The target is an Hpt domain-containing protein from Cohaesibacter: MIEQLRALIKRHCTTLGQELAEIDLSLTRLHCAGDQCQHIAIEAADRAHKVKGSSGTIGFNEISQSAAKLERYLKELGNTAGPITQEQEIRIEALFSDLKDLVEEASPEQSTLYDAQIPAFQNRK

The starting binder is a nanobody (VHH): QVQLVESGGGLVQVGGSLRLSCVVSGSYSLFSVYGWYRQAPGKRREMVADIFSFGSTEYAGSVKGRFTISRDNAKKTSYLQMNNVKPEDTGVYYCRLNRDETYWGQGTQVTVSS

Computed backbone of the complex, before any changes:
């Protein structure tokens, strides 16, 4: 039980880099104009949502919260008409950099679930 | 009014190293792909490496593990670090910026000698 949980935690850490790369690829397309920018922002928000949900579930609360901030901002952009402004570019860069820094420093031991006592949980319900 | 200026080309011995730079002048957007492409005499221009807005990279198979692309967004500059160069790396290297349009530099010659 605990070894299976730790294996899941380790796998999450190893896949986070690929998830961020997919967000980077989506965000790079924001050089567009008009309605395509709104659609692209929503696609990137959906990818950030995946990172938020999976990281929260596996006990990486700081990563989950950082991904949530990025998701919320990208959803706001997806509801805003017009091209991406320089101020919006700077904000996206800051939010993505915050998330990227957390992901680069992540280790399995940082998960709140890393030291769970599985027999104690099972006995207590 | 976007211009790309490559530098750092020249003669390098087989197995040696060389670093290419590409500076963007004019308007700038963070959301862009820098690329390095090359063309040997009599051949078509081919992709060498791409780097996306926040650092994700792609490489041609022939250079993977030997070349490293990087970008410095504050300096509006892309770099191509070429290590362990081979004769087939000889050619004109072009900086590419893909943004609202595709922009090309004028090219810098790299010649690998034995």
């Amino acid at each position: 039980m605990i070894e299976q949980l730790r294996a899941l935690i380790k796998r999450h850490c190893t896949t986070l880099g690929q998830e961020l790369a997919e967000i980077d690829l989506s965000l790079t397309r924001l050089h567009c104009a008009g309605d395509q920018c709104q659609h692209i922002a929503i696609e990137a928000a959906d990818r950030a949502h995946k990172v938020k949900g999976s990281s929260g579930t596996i006990g990486f609360n700081e990563i989950s919260q950082s991904a949530a901030k990025l998701e919320r901002y990208l959803k706001e952009l997806g509801n805003t008409a017009g091209p991406i402004t320089q101020e919006q570019e700077i904000r996206i860069e800051a939010l993505f950099s915050d998330l990227k820094d957390l992901v680069e420093e992540a280790s399995p031991e940082q998960s709140t679930l890393y030291d769970a006592q599985i027999p104690a949980f099972q006995n207590r319900k | 009014q976007v211009q790309l200026v490559e530098s750092g080309g020249g003669l390098v011995q087989v197995g040696g190293s060389l670093r290419l730079s590409c500076v963007v002048s004019g308007s700038y957007s963070l959301f862009s792909v820098y690329g390095w492409y090359r063309q040997a005499p009599g051949k078509r221009r081919e992709m060498v490496a791409d780097i996306f807005s926040f650092g994700s990279t792609e490489y041609a198979g022939s250079v993977k593990g030997r070349f490293t692309i990087s970008r410095d967004n504050a300096k509006k500059t892309s770099y191509l670090q070429m290590n362990n160069v081979k004769p087939e790396d000889t050619g004109v290297y072009y900086c590419r910026l893909n943004r609202d349009e595709t922009y090309w530099g004028q090219g810098t010659q790299v010649t690998v000698s034995s």

The site is mostly helical, taking in target Ala21 to His31 and Glu89 to Lys100. The binder meets it with CDR1 (around position 30), CDR2 (52 to 56) and CDR3 (Arg99). Numbering runs sequentially along each chain and follows no antibody scheme. All structures and binding effects here are computed, so experiments might show something different.

Round 1. What happens when the binder takes two mutations, leucine 30 to isoleucine and phenylalanine 31 to leucine?

Result: Predicted affinity rises, and this becomes the running best. Ile30 keeps the backbone hydrogen bond to target Glu89 but leaves Glu93. Leu31 still meets target Leu30 and Glu89, while target Ile92 passes from the old Phe31 to binder Phe54. The smaller leucine may let that ring settle in, though neither mutation is tested alone.

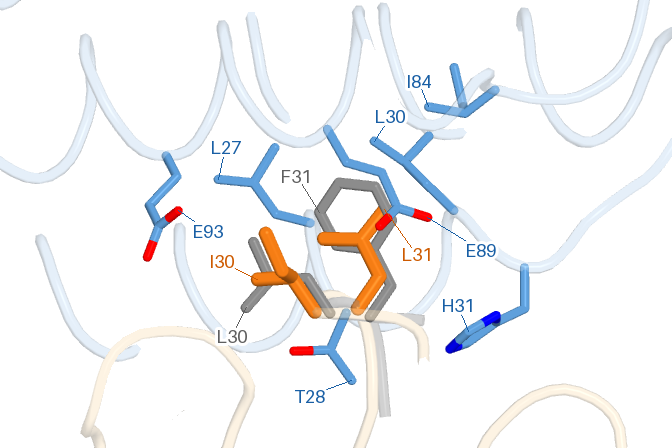
Leu30Ile and Phe31Leu near target Leu30, Glu89 and Glu93, with old side chains gray, new ones orange and target residues blue. The close-ups each come from a single predicted structure, whose polar contacts are dashed; a bond that most other predictions lack is treated as absent in the text.

Round 2. How do tyrosine 34 to methionine, serine 53 to alanine and serine 56 to threonine fare?

Result: The variant scores above the running best, and all three are carried forward. Ala53 gives up a side-chain hydrogen bond to target Thr28 but keeps its backbone bonds. Thr56 still bonds to target Asp24 and now reaches Leu25, plausibly through its added methyl group. Position 34 has no lasting target contact before or after.

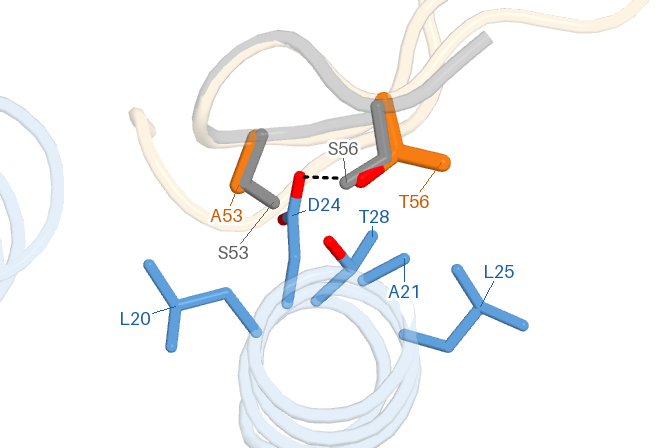
Ser53Ala and Ser56Thr with target Asp24, Leu25 and Thr28.

Round 3. What follows from serine 29 to leucine, isoleucine 30 to asparagine and arginine 99 to tryptophan?

Result: Predicted affinity falls sharply. Positions 29 and 30 lose their hydrogen bonds to target Glu89, and Trp99 lies against target Leu25 where arginine met His31. Binder Leu31 and Phe54 also lose contacts, suggesting that the disturbance spreads across the interface.

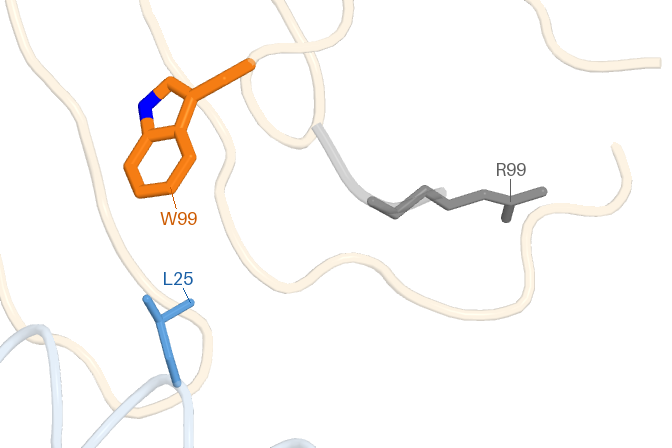
Arg99Trp beside target Leu25, with the old binder laid onto the new pose.

Round 4. What about leucine 31 to proline with arginine 99 to tyrosine?

Result: The pair is computed to be highly unfavorable. No reliable pose emerges to show what replaces the contacts of Leu31 with target Thr28, Leu30 and Glu89, or of Arg99 with target His31. Proline restricts the backbone and could distort CDR1.

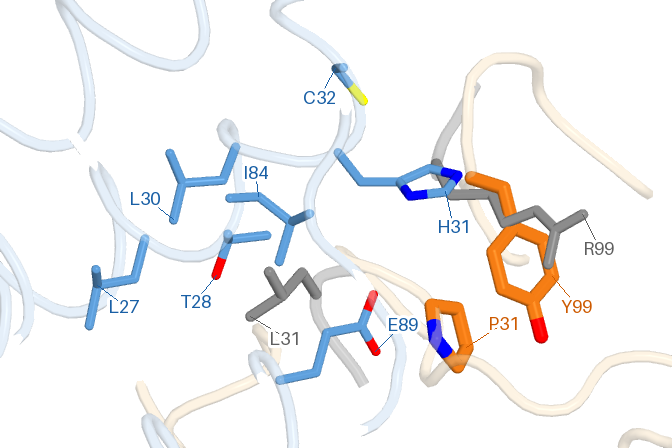
Leu31Pro and Arg99Tyr laid onto the earlier pose, near target Leu30, His31 and Glu89.

Round 5. Where do phenylalanine 52 to threonine and aspartate 100 to lysine leave the design?

Result: It scores below the running best. Thr52 trades the ring's contact with target Leu25 for a hydrogen bond to Asp24, while position 100 stays against target His31. The binder shifts: Arg99 gains bonds to the target backbone, but Ile30 loses its bond to target Glu89. The gains apparently fail to offset a loosened CDR1.

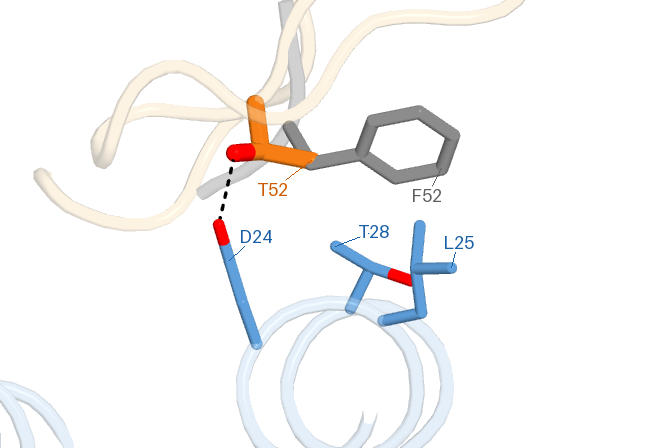
Phe52Thr with target Asp24, Leu25 and Thr28.

Round 6. What is the effect of serine 32 to tryptophan and phenylalanine 54 to tyrosine?

Result: The predicted effect is strongly negative, and the binder cannot be placed with confidence. Ser32 only grazes target Thr28 in the running best, whereas Phe54 nestles among target Leu27, Ile92 and Phe96. An added hydroxyl may suit that hydrophobic patch poorly, or the tryptophan may be too bulky.

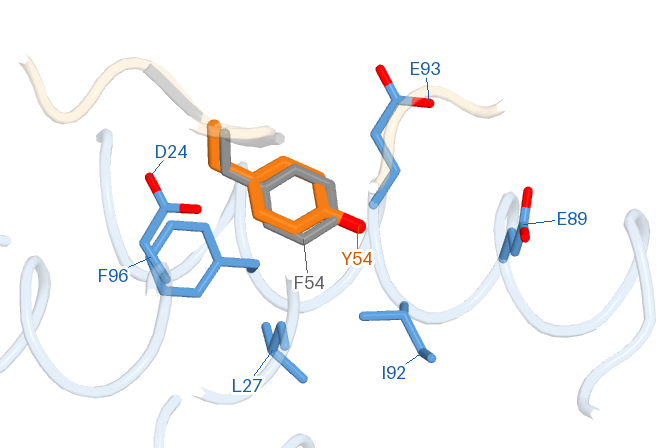
Phe54Tyr among target Leu27, Ile92 and Phe96.

Round 7. How do isoleucine 30 to leucine, alanine 53 to serine and aspartate 100 to lysine compare with the running best?

Result: Predicted affinity falls. Binder Leu30 adds packing against target Glu89, Ile90 and Glu93, Ser53 regains its bond to target Thr28, and Lys100 stays on target His31. Only the contact of binder Ser29 with that histidine is lost, so the contacts do not readily explain the decline.

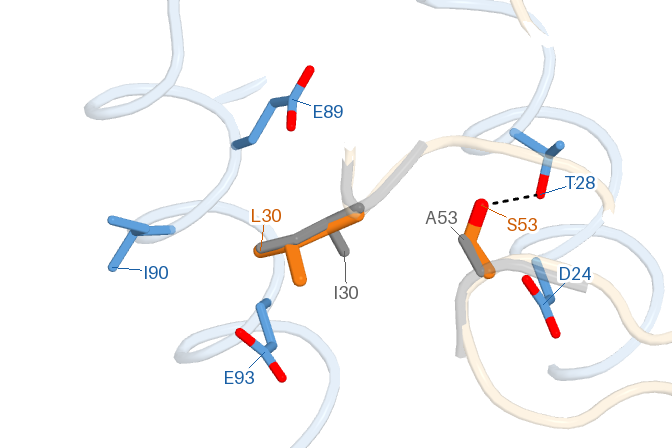
Ile30Leu and Ala53Ser with target Thr28, Glu89, Ile90 and Glu93.

Round 8. What comes of phenylalanine 54 to leucine and arginine 99 to histidine?

Result: This variant scores far below the running best. His99 keeps the contact with target His31, but Leu54 loses target Ile92 and the backbone bond to Lys100. Leucine is hydrophobic too, yet probably fills this space less fully than a flat ring.

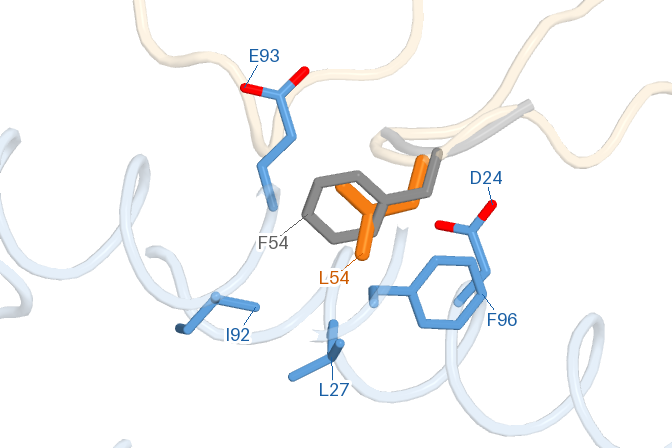
Phe54Leu among target Leu27, Ile92 and Phe96.

Round 9. What do isoleucine 30 to leucine and glycine 55 to glutamate do?

Result: Predicted affinity is essentially unchanged, and neither is kept. Binder Leu30 adds a contact with target Glu93, while Phe54 loses target Ile92. Glu55 preserves the bond to target Asp24, which comes from the backbone and needs no particular side-chain group.

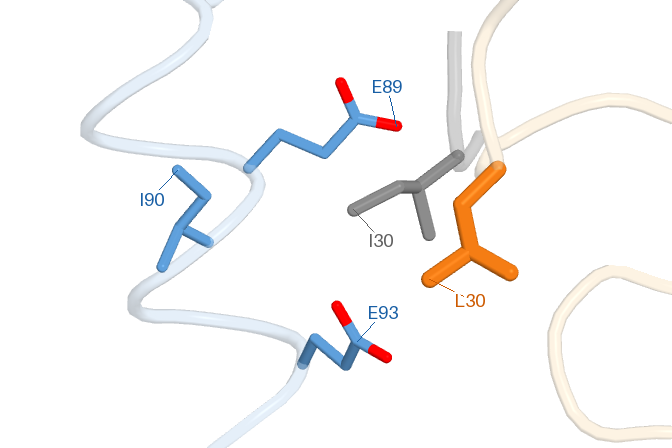
Ile30Leu beside target Glu89, Ile90 and Glu93.

Round 10. How does the design respond to leucine 31 to tyrosine and serine 32 to arginine?

Result: Predicted affinity drops steeply, and no dependable pose is found. Both mutations add bulk near target Thr28, and tyrosine brings a hydroxyl to where leucine meets target Leu30. Crowding is a plausible cause.

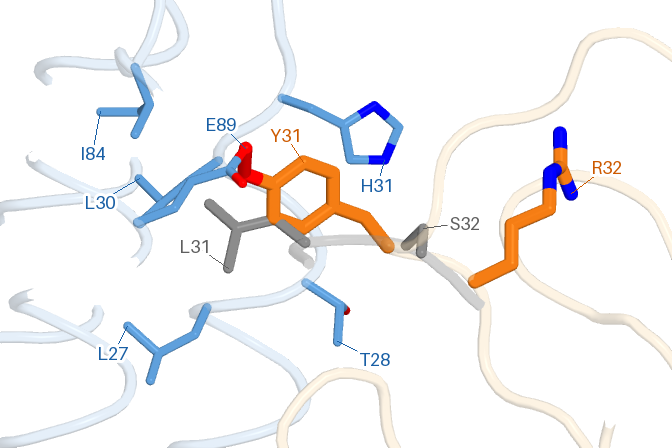
Leu31Tyr and Ser32Arg near target Thr28, Leu30 and His31.

Round 11. What happens with leucine 31 to phenylalanine and glycine 55 to leucine?

Result: The predicted effect is very negative, with the pose left uncertain. Phe31 fits against the target in the starting design, which casts suspicion on Leu55, next to target Asp24. Still, position 55 accepts glutamate in round 9, so a strict need for glycine cannot be the explanation.

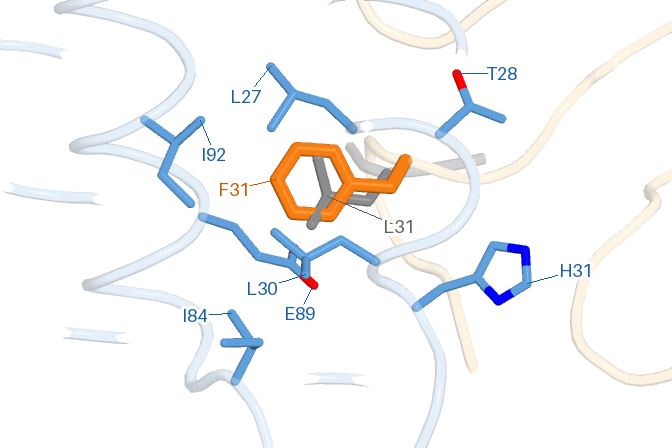
Leu31Phe near target Leu30, His31, Glu89 and Ile92.

Round 12. What about isoleucine 30 to valine, alanine 53 to methionine and arginine 99 to lysine?

Result: Together they are computed to be strongly unfavorable. Met53 reaches target Leu27 but forfeits the backbone bonds to Asp24 and Thr28. Val30 loses the bond to target Glu89, and Lys99 hardly reaches target His31. The long methionine may pry CDR2 away from a helix that alanine and serine both approach closely.

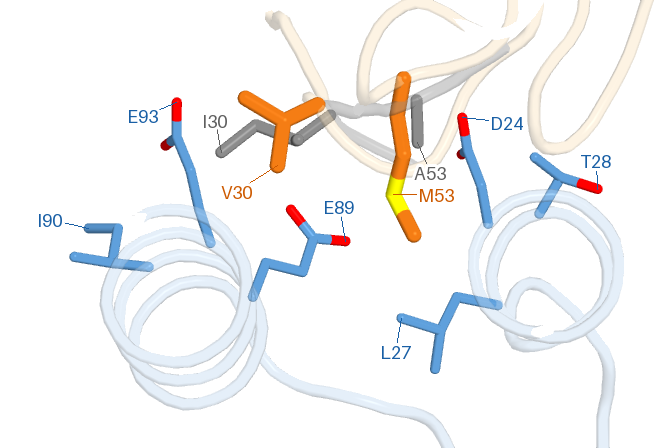
Ala53Met and Ile30Val with target Leu27, Thr28, Glu89 and Glu93.

Round 13. How do phenylalanine 52 to glutamate and arginine 99 to threonine fare?

Result: They score below the running best. Glu52 gains a hydrogen bond to target Thr28 and Thr99 a backbone bond to target His31, but binder Ala53 loses its bond to target Asp24. Bringing a negative charge near that aspartate may cost more than the new bonds return.

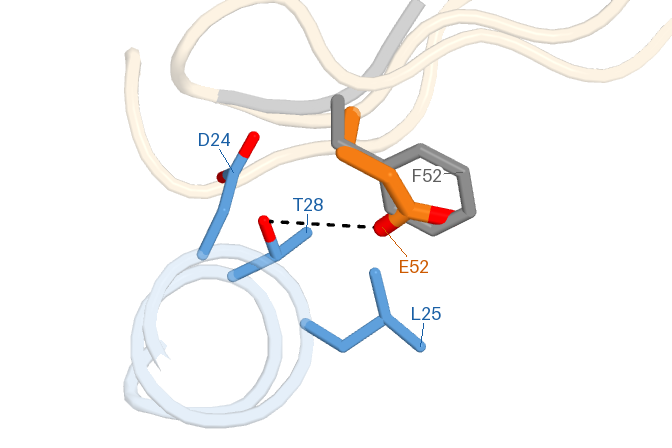
Phe52Glu with target Asp24, Leu25 and Thr28.

Round 14. What follows from phenylalanine 52 to leucine, phenylalanine 54 to tyrosine and threonine 56 to phenylalanine?

Result: Predicted affinity falls a long way. Phe56 finds new packing on target Leu20, Phe96 and Lys100 but loses threonine's hydrogen bonds to Asp24. Leu52 leaves target Thr28, and Tyr54 drops the backbone bond to target Lys100. Depriving the charged aspartate of partners is probably costly, though the three effects cannot be separated.

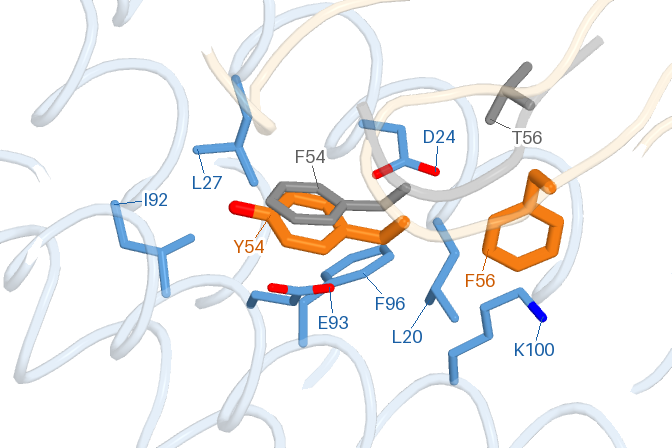
Phe54Tyr and Thr56Phe with target Leu20, Asp24, Phe96 and Lys100.

Round 15. What is the effect of phenylalanine 52 to methionine and threonine 56 to arginine?

Result: The predicted effect is large and negative. Met52 keeps the ring's contacts, and Arg56 forms a salt bridge with target Glu22. However, threonine's side-chain bond to target Asp24 disappears, and binder Ala53 parts from target Thr28. A close CDR2 fit seems to matter more than the added charge pair.

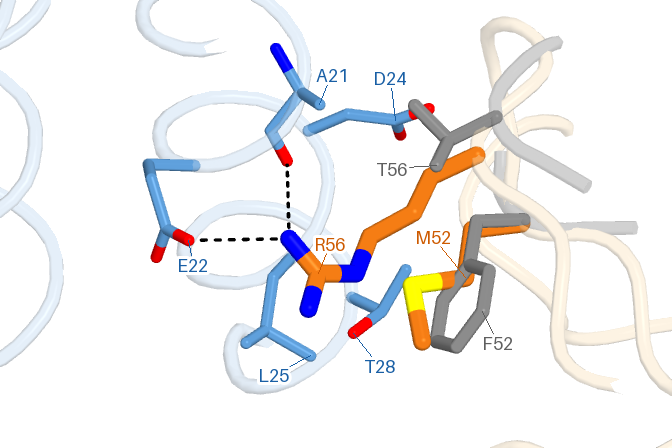
Thr56Arg and Phe52Met with target Glu22, Asp24, Leu25 and Thr28.

Round 16. Where do isoleucine 30 to glycine and leucine 31 to valine leave the design?

Result: It scores far below the running best and yields no trustworthy pose. Glycine may loosen the backbone that bonds to target Glu89, and valine may be too short to reach target Leu30.

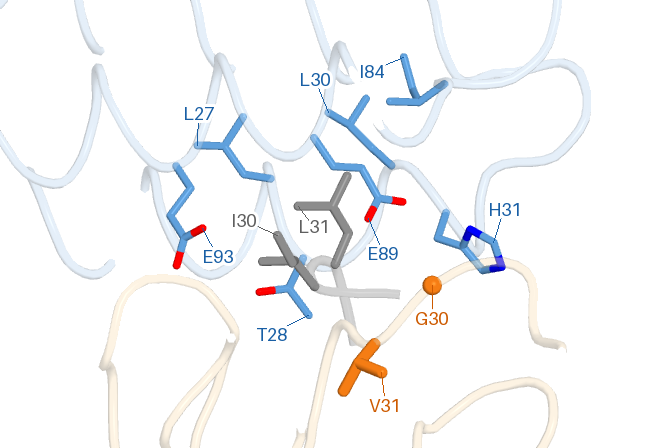
Ile30Gly and Leu31Val laid onto the earlier pose, near target Leu30, Glu89 and Glu93.

Round 17. What comes of serine 29 to alanine and phenylalanine 52 to alanine?

Result: The pair is computed to be favorable and joins the running best. Ala29 gives up target His31 and the hydrogen bond to Glu89, which it now only brushes. Ala52 keeps target Thr28 but leaves Leu25. These losses do not explain the gain, although a small nonpolar residue at 52 might ease the fit of CDR2.

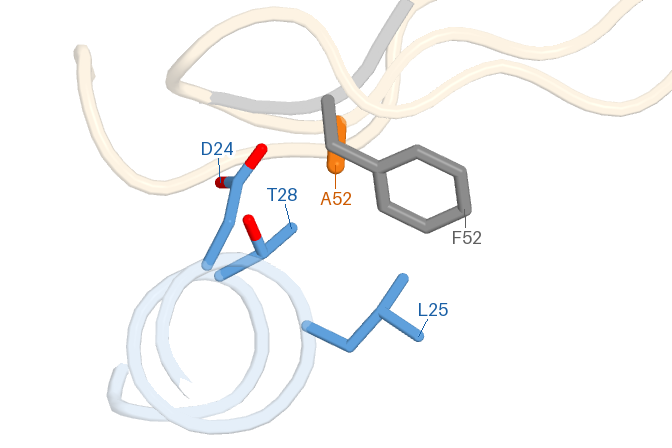
Phe52Ala with target Asp24, Leu25 and Thr28.

Round 18. What do valine 33 to threonine and aspartate 100 to lysine do?

Result: Predicted affinity falls sharply. Position 33 skims target Thr28 either way, but the pose shifts, taking position 100 from the fringe of target His31 and Ala33 to that of target Asp101. Binder Ile30 loses its packing on target Glu89. The charge reversal may contribute, since every variant with Lys100 scores lower, but it is never tried alone.

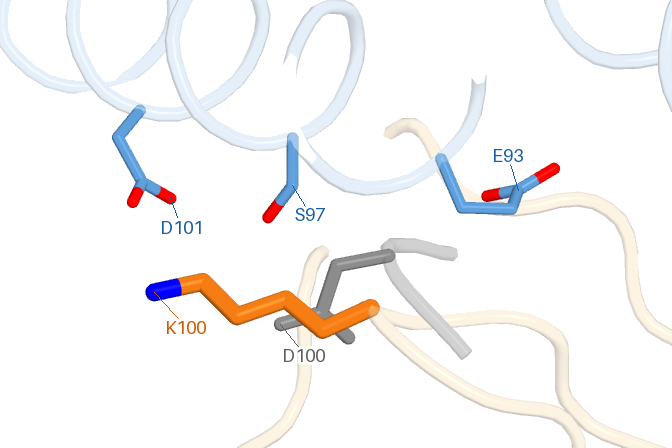
Asp100Lys near target Glu93, Ser97 and Asp101, with the old binder laid onto the new pose.

Round 19. How does the design respond to alanine 29 to glutamate and phenylalanine 54 to valine?

Result: The predicted effect is heavily negative, and no convincing pose remains. Valine is probably too small to span target Leu27, Ile92 and Phe96 as the ring does, and Glu29 may be repelled by target Glu89.

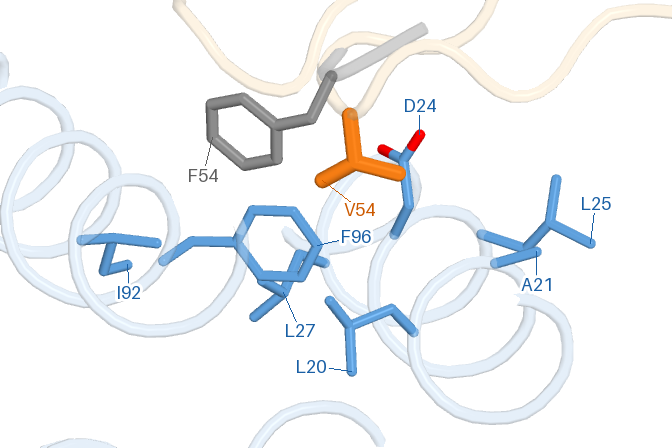
Phe54Val laid onto the earlier pose, near target Leu27, Ile92 and Phe96.

The overall best design comes from round 17 and scores far above the start: QVQLVESGGGLVQVGGSLRLSCVVSGSYAILSVMGWYRQAPGKRREMVADIAAFGTTEYAGSVKGRFTISRDNAKKTSYLQMNNVKPEDTGVYYCRLNRDETYWGQGTQVTVSS

It carries the new residues Ala29, Ile30, Leu31, Met34, Ala52, Ala53 and Thr56, and its interface is predicted with confidence.

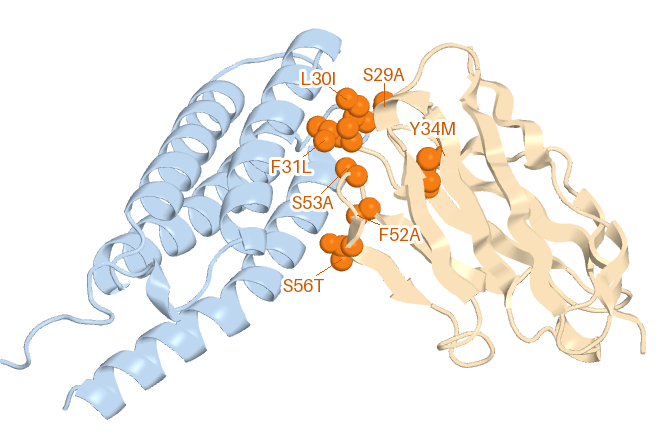
The final complex, with the target pale blue, the binder pale orange and side chains that differ from the start as orange spheres.

The predictions favor a binder whose CDR2 lies close against the target, with the backbone of positions 53 to 56 hydrogen-bonded to target Asp24. They favor alanine at 52 and 53 against target Thr28, phenylalanine at 54 among target Leu27, Ile92 and Phe96, and threonine at 56, which offers target Asp24 a hydroxyl while touching Leu25. In CDR1 they favor medium aliphatic side chains, with Ile30 on target Glu89 and Ile90, and Leu31 on target Leu30. Arg99 supplies the CDR3 contact with target His31.

Because the mutations come in groups, the warnings are inferences. Lower predicted affinity accompanies replacing Phe54 or Arg99, putting long or bulky residues at 32, 53 or 56, placing proline, valine or tyrosine at 31, and introducing lysine at 100. Overall, the predictions favor preserving the snug backbone fit over adding a hydrogen bond or salt bridge at its expense.